Engineer: A phenylalanine sits among the leucines and isoleucines of this site, on a lysozyme from a Nitrospinota bacterium. We start with a 71-residue helical minibinder.

Target: MVKVLVLPDEKFPNGITKEEALRFLAQDIKIAETAIQRKVKVGLVQHQFDALTSLVFNIGGGAFGDSTLLRLLNRGEYNKAANEFLAWDKVQVKKGVWITSDVLVKRRRIERDLFLNGNYE

Starting binder: SKVMIKILLIWKILEYTKREKDIDEAKKLIKSLIKKYGKKTKSFLENIVESYNKKQGEPDEELNELVSKIN

The two are predicted to dock like this:
Amino acid sequence: MVKVLVLPDEKFPNGITKEEALRFLAQDIKIAETAIQRKVKVGLVQHQFDALTSLVFNIGGGAFGDSTLLRLLNRGEYNKAANEFLAWDKVQVKKGVWITSDVLVKRRRIERDLFLNGNYE
Amino acid sequence: SKVMIKILLIWKILEYTKREKDIDEAKKLIKSLIKKYGKKTKSFLENIVESYNKKQGEPDEELNELVSKIN
């Protein structure tokens, strides 16, 4: 559903309000949250869950399911899992061509800090 | 949470939009978040403003000033 709303080269459809866009986004956030709930087998506090939700919303449930981050997390290795946020710093600029995104690097550091320390600031 | 939903919406808009009106809408949302939630989510807002500046191709003086004032 969110792919229809915000895919590359797509516009907001005529007649879509800001309120409707937020509803569609909330559905996609729920998809990410559900993937975390299904795949993570250890305890999470709210700031850890929020950090994972932000990551999974960006990278997708499939990539998360295959990640070293998830494997470490399910072994109870929370600090090592947190470091794996930093691995997700690439954007595709052409088919098959990936480069490091400075914005994603900083986003991953912020998400890692939220996961480790509960720092929303 | 509600603030995280709005942050994620802005990132998605900036990531995929090519239209000036959508970029302008993103700016309006960023200003609203700074006003309502600035101190609670400063680092995320700084990162979003950086994303916005990159999408614009130049620094936005108003957004930079607003985010710099967050305690």

How do they fit together?

Analyst: The binder's first helix lies against that residue, target Phe57, and against Leu22, Leu25 and Ile29. Its third helix runs along target Val103, Lys106, Arg107 and Ile110 to Glu121. All structures and changes in binding here are computed predictions, unconfirmed by measurement.

Engineer: What does Glu15Thr + Arg19Trp + Thr41Ser do to the binder?

Analyst: It underperforms badly in silico. The original residues only graze the target: Glu15 at Asn58, Arg19 at Phe12, and Thr41 at Tyr120 and Glu121. Yet the variant cannot be placed reliably. Such light contacts don't explain that, and no mutation can be singled out. The start remains the working design.

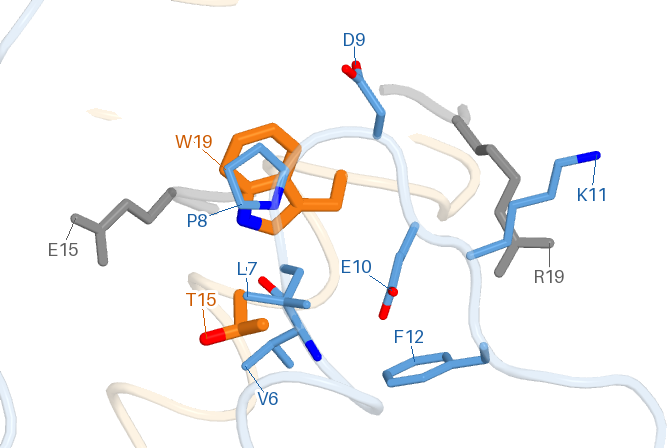
Glu15Thr and Arg19Trp on the earlier pose near target Asp9 and Phe12, with old side chains gray, new ones orange and target residues blue. Each close-up shows one of several predicted models, with close polar atoms joined by dashes; the text follows the consensus of the predictions, so the two can differ.

Engineer: What about Leu9Val, in the first helix?

Analyst: That is expected to enhance affinity greatly. Leucine lies against target Leu22 and Leu25, while the shorter valine keeps only Leu25. The binder shifts: its Ile5 leaves Leu25, its Ser1 reaches target Gln46 and hydrogen-bonds to Asp50, and its Met4 also meets Asp50. The smaller side chain may let the helix settle better along its length. Leu9Val enters the working design.

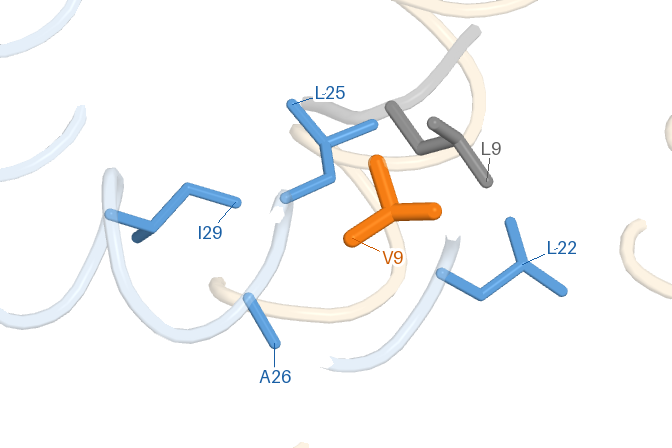
Leu9Val beside target Leu22, Leu25 and Ile29.

Engineer: And Lys42Asn, in the third helix?

Analyst: The variant is much less likely to bind, by the model. Lys42 rests against target Glu121, and with asparagine no dependable pose emerges. A long, positive side chain plausibly suits that acidic neighbor, and asparagine is also a poorer helix former. Lysine stays.

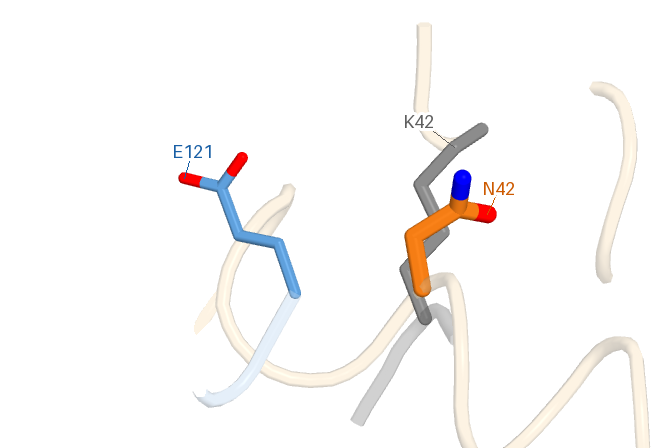
Lys42Asn beside target Glu121.

Engineer: How does Leu8Lys fare?

Analyst: It is expected to reduce affinity sharply. Leu8 nestles among target Ile29, Thr53, Ser54 and Phe57, whereas the lysine variant has no trustworthy placement. Burying a charge in this largely nonpolar pocket is probably too costly, so leucine is retained.

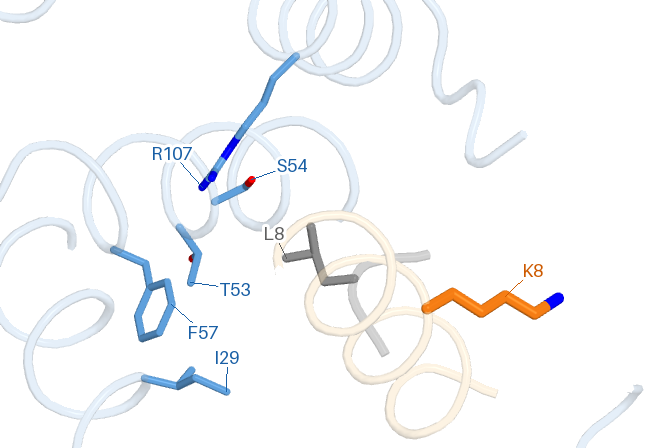
Leu8Lys among target Ile29, Thr53, Ser54 and Phe57.

Engineer: What happens with Ile30Val, in the second helix?

Analyst: It performs about the same in silico. Neither side chain makes lasting contact with the target, and the binder appears to tolerate losing a methyl group here. The working design keeps isoleucine.

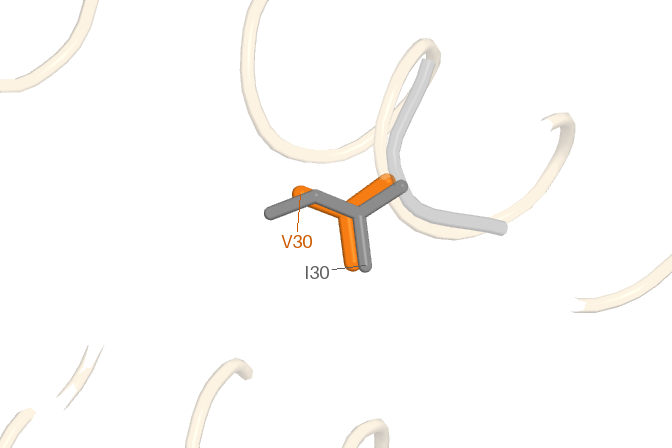
Ile30Val, with no target residue close enough to be drawn.

Engineer: And Lys40Glu, near the start of the third helix?

Analyst: Binding becomes far less likely, by the model. Lys40 leans on target Tyr120, while glutamate instead makes a backbone-to-backbone hydrogen bond with target Glu121. Meanwhile binder Ser1 loses Gln46, Lys39 loses Glu121 and Ser51 loses Val103. A negative charge near the target's acidic end may unsettle the fit. Lys40 remains.

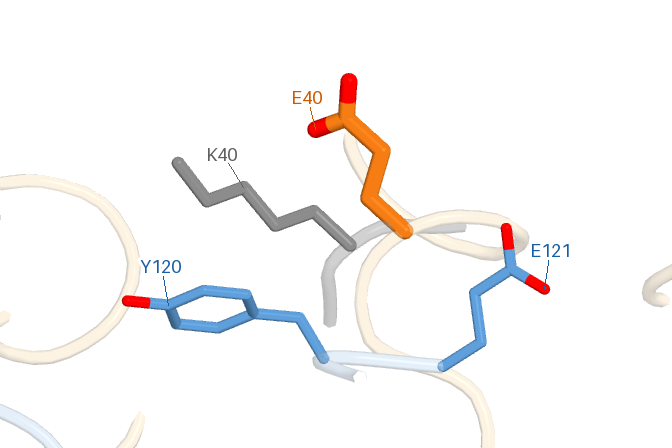
Lys40Glu beside target Tyr120 and Glu121.

Engineer: What comes of Ser1Ala + Thr17Arg + Glu50Asp?

Analyst: A large drop in affinity is expected. Ser1 hydrogen-bonds to target Asp50, Thr17 brushes target Pro8, and binder Glu50 forms a salt bridge with target Lys106. The variant's position is uncertain. Alanine lacks the hydroxyl and aspartate has less reach, but this round cannot separate the mutations. None is kept.

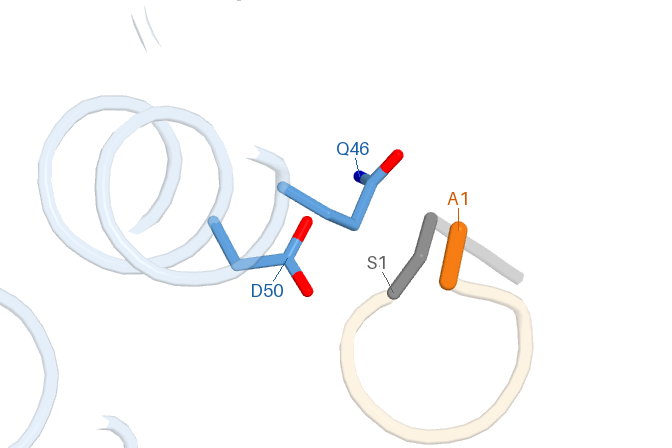
Ser1Ala beside target Gln46 and Asp50.

Engineer: And Lys12Ile + Asp22Ala + Phe44Thr?

Analyst: In silico, this combination underperforms severely. Lys12 lies against target Leu25 and Phe57, Asp22 pairs with target Lys18, and Phe44 covers target Ile110, Glu111 and Leu114. With a long chain, a charge pair and an aromatic ring all gone, no convincing complex forms. Any of these losses could matter, and the working design is unchanged.

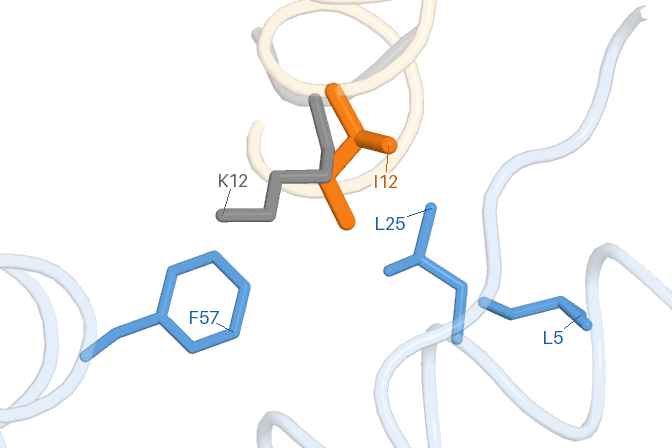
Lys12Ile on the earlier pose, near target Leu25 and Phe57.

Engineer: What does Ile13Leu do in the first helix?

Analyst: It is less likely to bind, by the model. Isoleucine skims target Leu22 and Leu25, and leucine skims only Leu25. Binder Glu50 and Lys54 gain contact with target Val103, without making up the difference. Isoleucine's branching may fit this edge better, though the contacts are too faint to say. Ile13 stays.

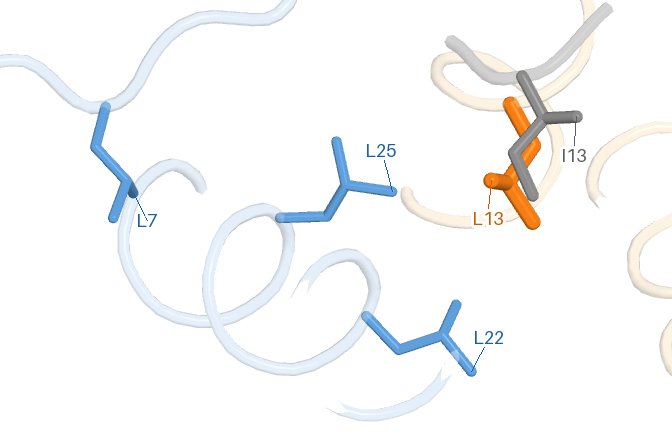
Ile13Leu near target Leu7, Leu22 and Leu25.

Engineer: How about Arg19Asp, in the loop after that helix?

Analyst: Affinity is expected to stay roughly level. Arginine touches target Asp9, while aspartate has no persistent partner. That contact seems dispensable, since even reversing the charge changes little. The working design retains arginine.

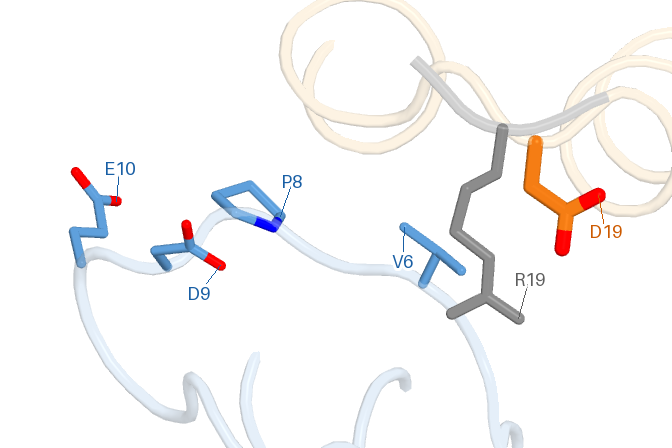
Arg19Asp near target Pro8, Asp9 and Glu10.

Engineer: And Lys39Tyr + Lys40Gly + Asn47Lys?

Analyst: Together they are expected to reduce affinity substantially. Lys39 forms a salt bridge with target Glu121, Lys40 meets Tyr120, and Asn47 sits against target Arg107 and Ile110. The variant finds no reliable pose. It removes positive charge near an acid and adds it beside an arginine, either of which could hurt, as could glycine in a helix. All are discarded.

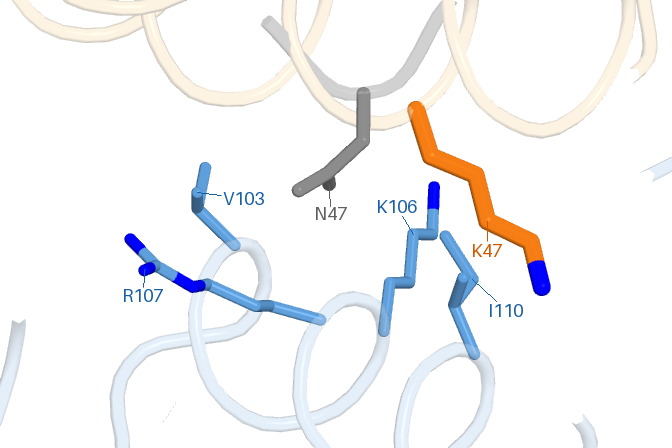
Asn47Lys on the earlier pose, among target Val103, Lys106, Arg107 and Ile110.

Engineer: What is the result of Ser51Pro?

Analyst: It heavily underperforms in silico. Ser51 touches target Val103 from within the third helix, and the proline variant cannot be positioned with any certainty. Proline lacks the backbone hydrogen a helix needs, so it probably distorts this binding surface. Serine is kept.

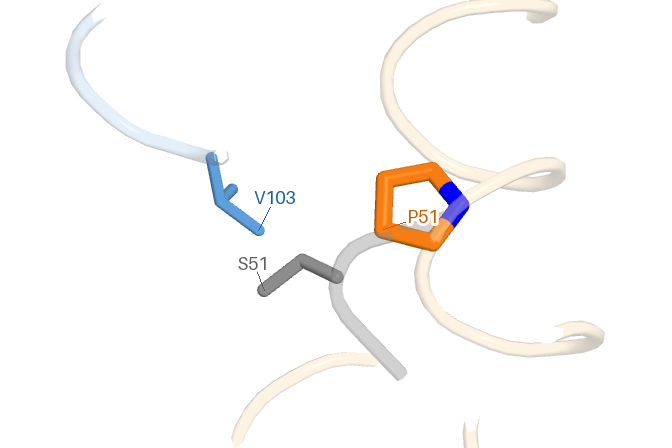
Ser51Pro beside target Val103.

Engineer: And Trp11Tyr + Thr41Val + Asn64Asp?

Analyst: This variant is much more likely to bind, by the model. Tyrosine lies against target Arg107 as tryptophan does, preserving an aromatic ring beside a positive group. Val41 gives up threonine's faint touch on Tyr120, and position 64, in the fourth helix, stays clear of the target. Elsewhere, binder Val3 and Met4 gain target Tyr120 and Met4 gains Ser54, while binder Ser43 loses its backbone-to-backbone bond with Glu121. Closer seating of the first helix may explain the gain, but no single mutation can take credit. All three join the working design.

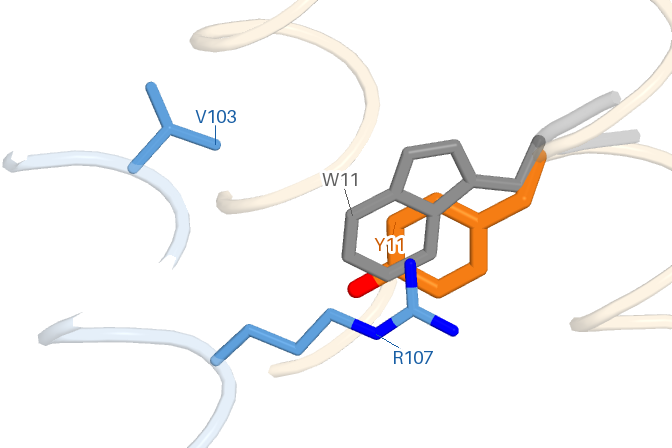
Trp11Tyr near target Val103 and Arg107.

Engineer: What about Leu8Met + Tyr11Trp + Lys40Glu?

Analyst: Against the updated working design, it underperforms by a wide margin in silico. Leu8 fills the pocket by target Phe57, Tyr11 meets Arg107 and Lys40 meets Tyr120, but the variant has no credible placement. Lys40Glu is a suspect, given its earlier result alone, though the others may contribute. Nothing carries forward.

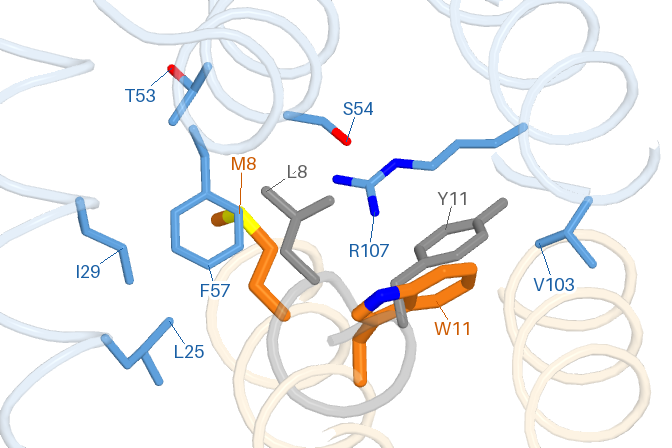
Leu8Met and Tyr11Trp near target Ile29, Phe57 and Arg107.

Engineer: And Leu8Phe?

Analyst: It is expected to reduce affinity steeply. Phenylalanine reaches the same target residues as leucine, Ile29, Thr53, Ser54 and Phe57, but the binder moves. Its Val9 gains Leu22, and its Lys12 gains Ala21 and a salt bridge to Asp28. However, its Met4 leaves Ser54, and its Ile7 and Phe44 leave Tyr120. The ring seems too bulky, so with the lysine result, this pocket appears selective for both size and nonpolar character. Leu8 stays.

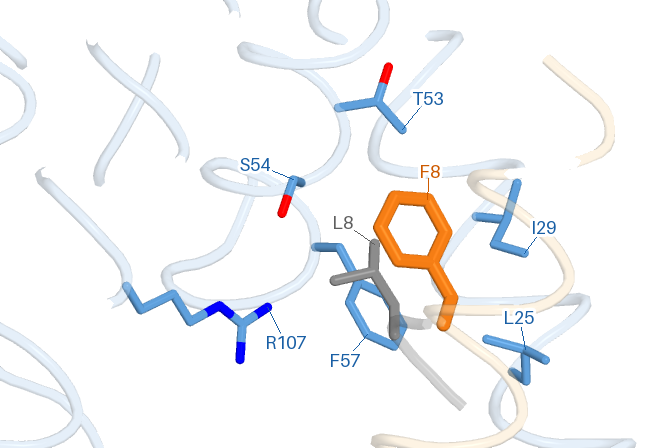
Leu8Phe among target Ile29, Thr53, Ser54 and Phe57.

Engineer: How does Ser1His do at the binder's N-terminus?

Analyst: The model makes it less likely to bind. Serine touches target Gln46 and hydrogen-bonds to Asp50 through both backbone and side chain. Histidine keeps Gln46 but loses those bonds, suggesting that a small hydroxyl suits this spot. Serine remains.

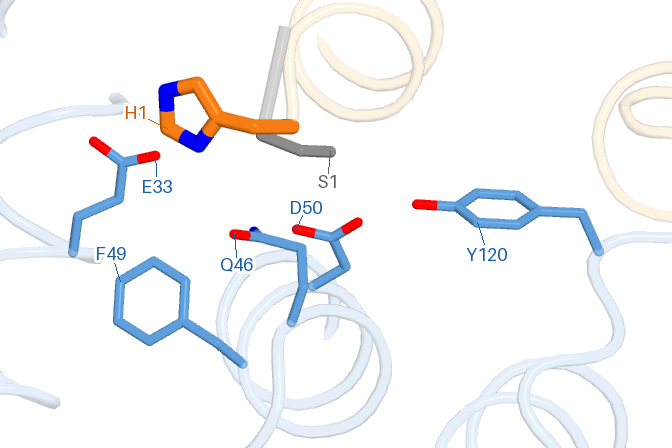
Ser1His near target Gln46 and Asp50.

Engineer: What does Arg19Leu give?

Analyst: It underperforms markedly in silico. Arg19 has no stable target partner in the current working design, yet the leucine variant cannot be placed dependably, so contacts don't explain this. Aspartate is tolerated, while leucine and the combination containing tryptophan fare poorly, so this loop may need a polar residue. Arginine stays.

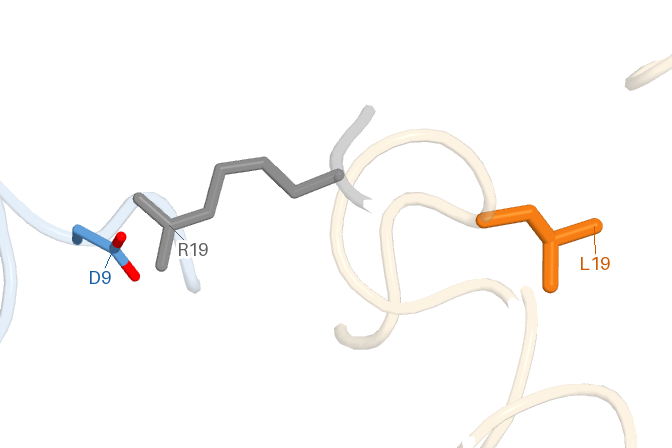
Arg19Leu on the earlier pose, near target Asp9.

Engineer: And Met4Asn + Ile13Met + Tyr16Trp?

Analyst: These make binding far less likely, by the model. Met4 spans target Asp50, Ser54 and Tyr120, while Ile13 grazes target Leu22 and Leu25, and Tyr16 grazes target Leu7. No reliable pose survives. Short, polar asparagine may fail to replace methionine, but its effect isn't isolated. The working design stands.

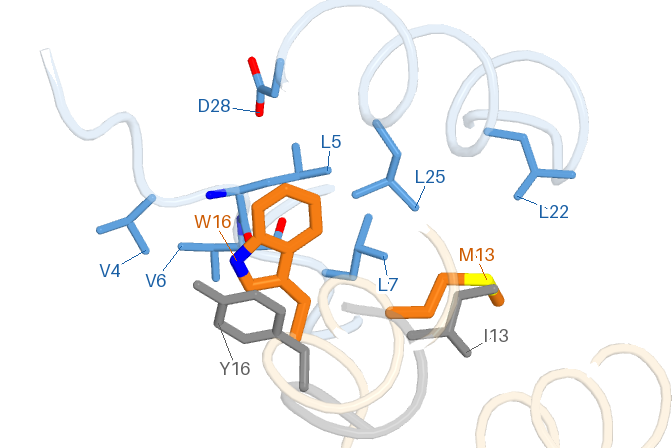
Tyr16Trp and Ile13Met on the earlier pose, near target Leu7, Leu22 and Leu25.

Engineer: Which design is best overall?

Analyst: The one carrying Leu9Val + Trp11Tyr + Thr41Val + Asn64Asp. It far outperforms the start in silico, and its interface is predicted with confidence.

Final binder: SKVMIKILVIYKILEYTKREKDIDEAKKLIKSLIKKYGKKVKSFLENIVESYNKKQGEPDEELDELVSKIN

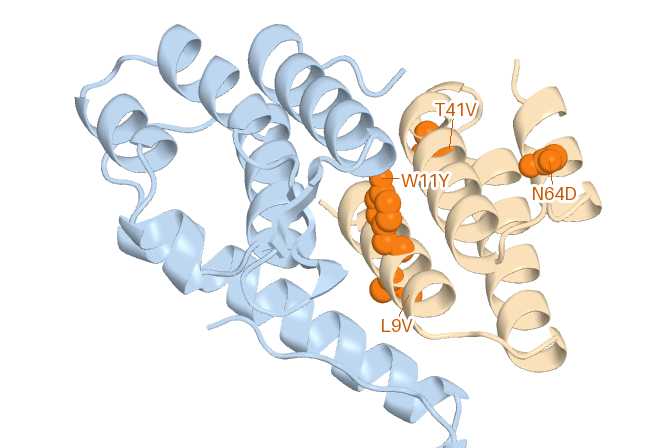
The final complex, with the target pale blue, the binder pale orange and side chains that differ from the start as orange spheres.

Engineer: So what does this target want from a binder?

Analyst: The predictions favor a first helix with closely sized nonpolar side chains: Leu8 in the pocket by target Ile29 and Phe57, and a small Val9 against Leu25. Around them, the best design has Val3, Met4 and Ile7 on target Tyr120, aromatic Tyr11 at Arg107 and long Lys12 across Leu25 and Phe57. Ser1 is favored for hydrogen bonding to target Asp50.

On the third helix, they favor lysines at 40 and 42, near the target's Tyr120 and Glu121. Binder Phe44 covers target Ile110 and Leu114, Asn47 hydrogen-bonds to the backbone of Val103, and Glu50 and Lys54 pair with target Lys106 and Asp102, though no round tests these individually.

In the binder, the predictions argue against charge or extra bulk at 8, histidine at 1, leucine at 13, a greasy residue at 19, an acid at 40 and proline within the third helix.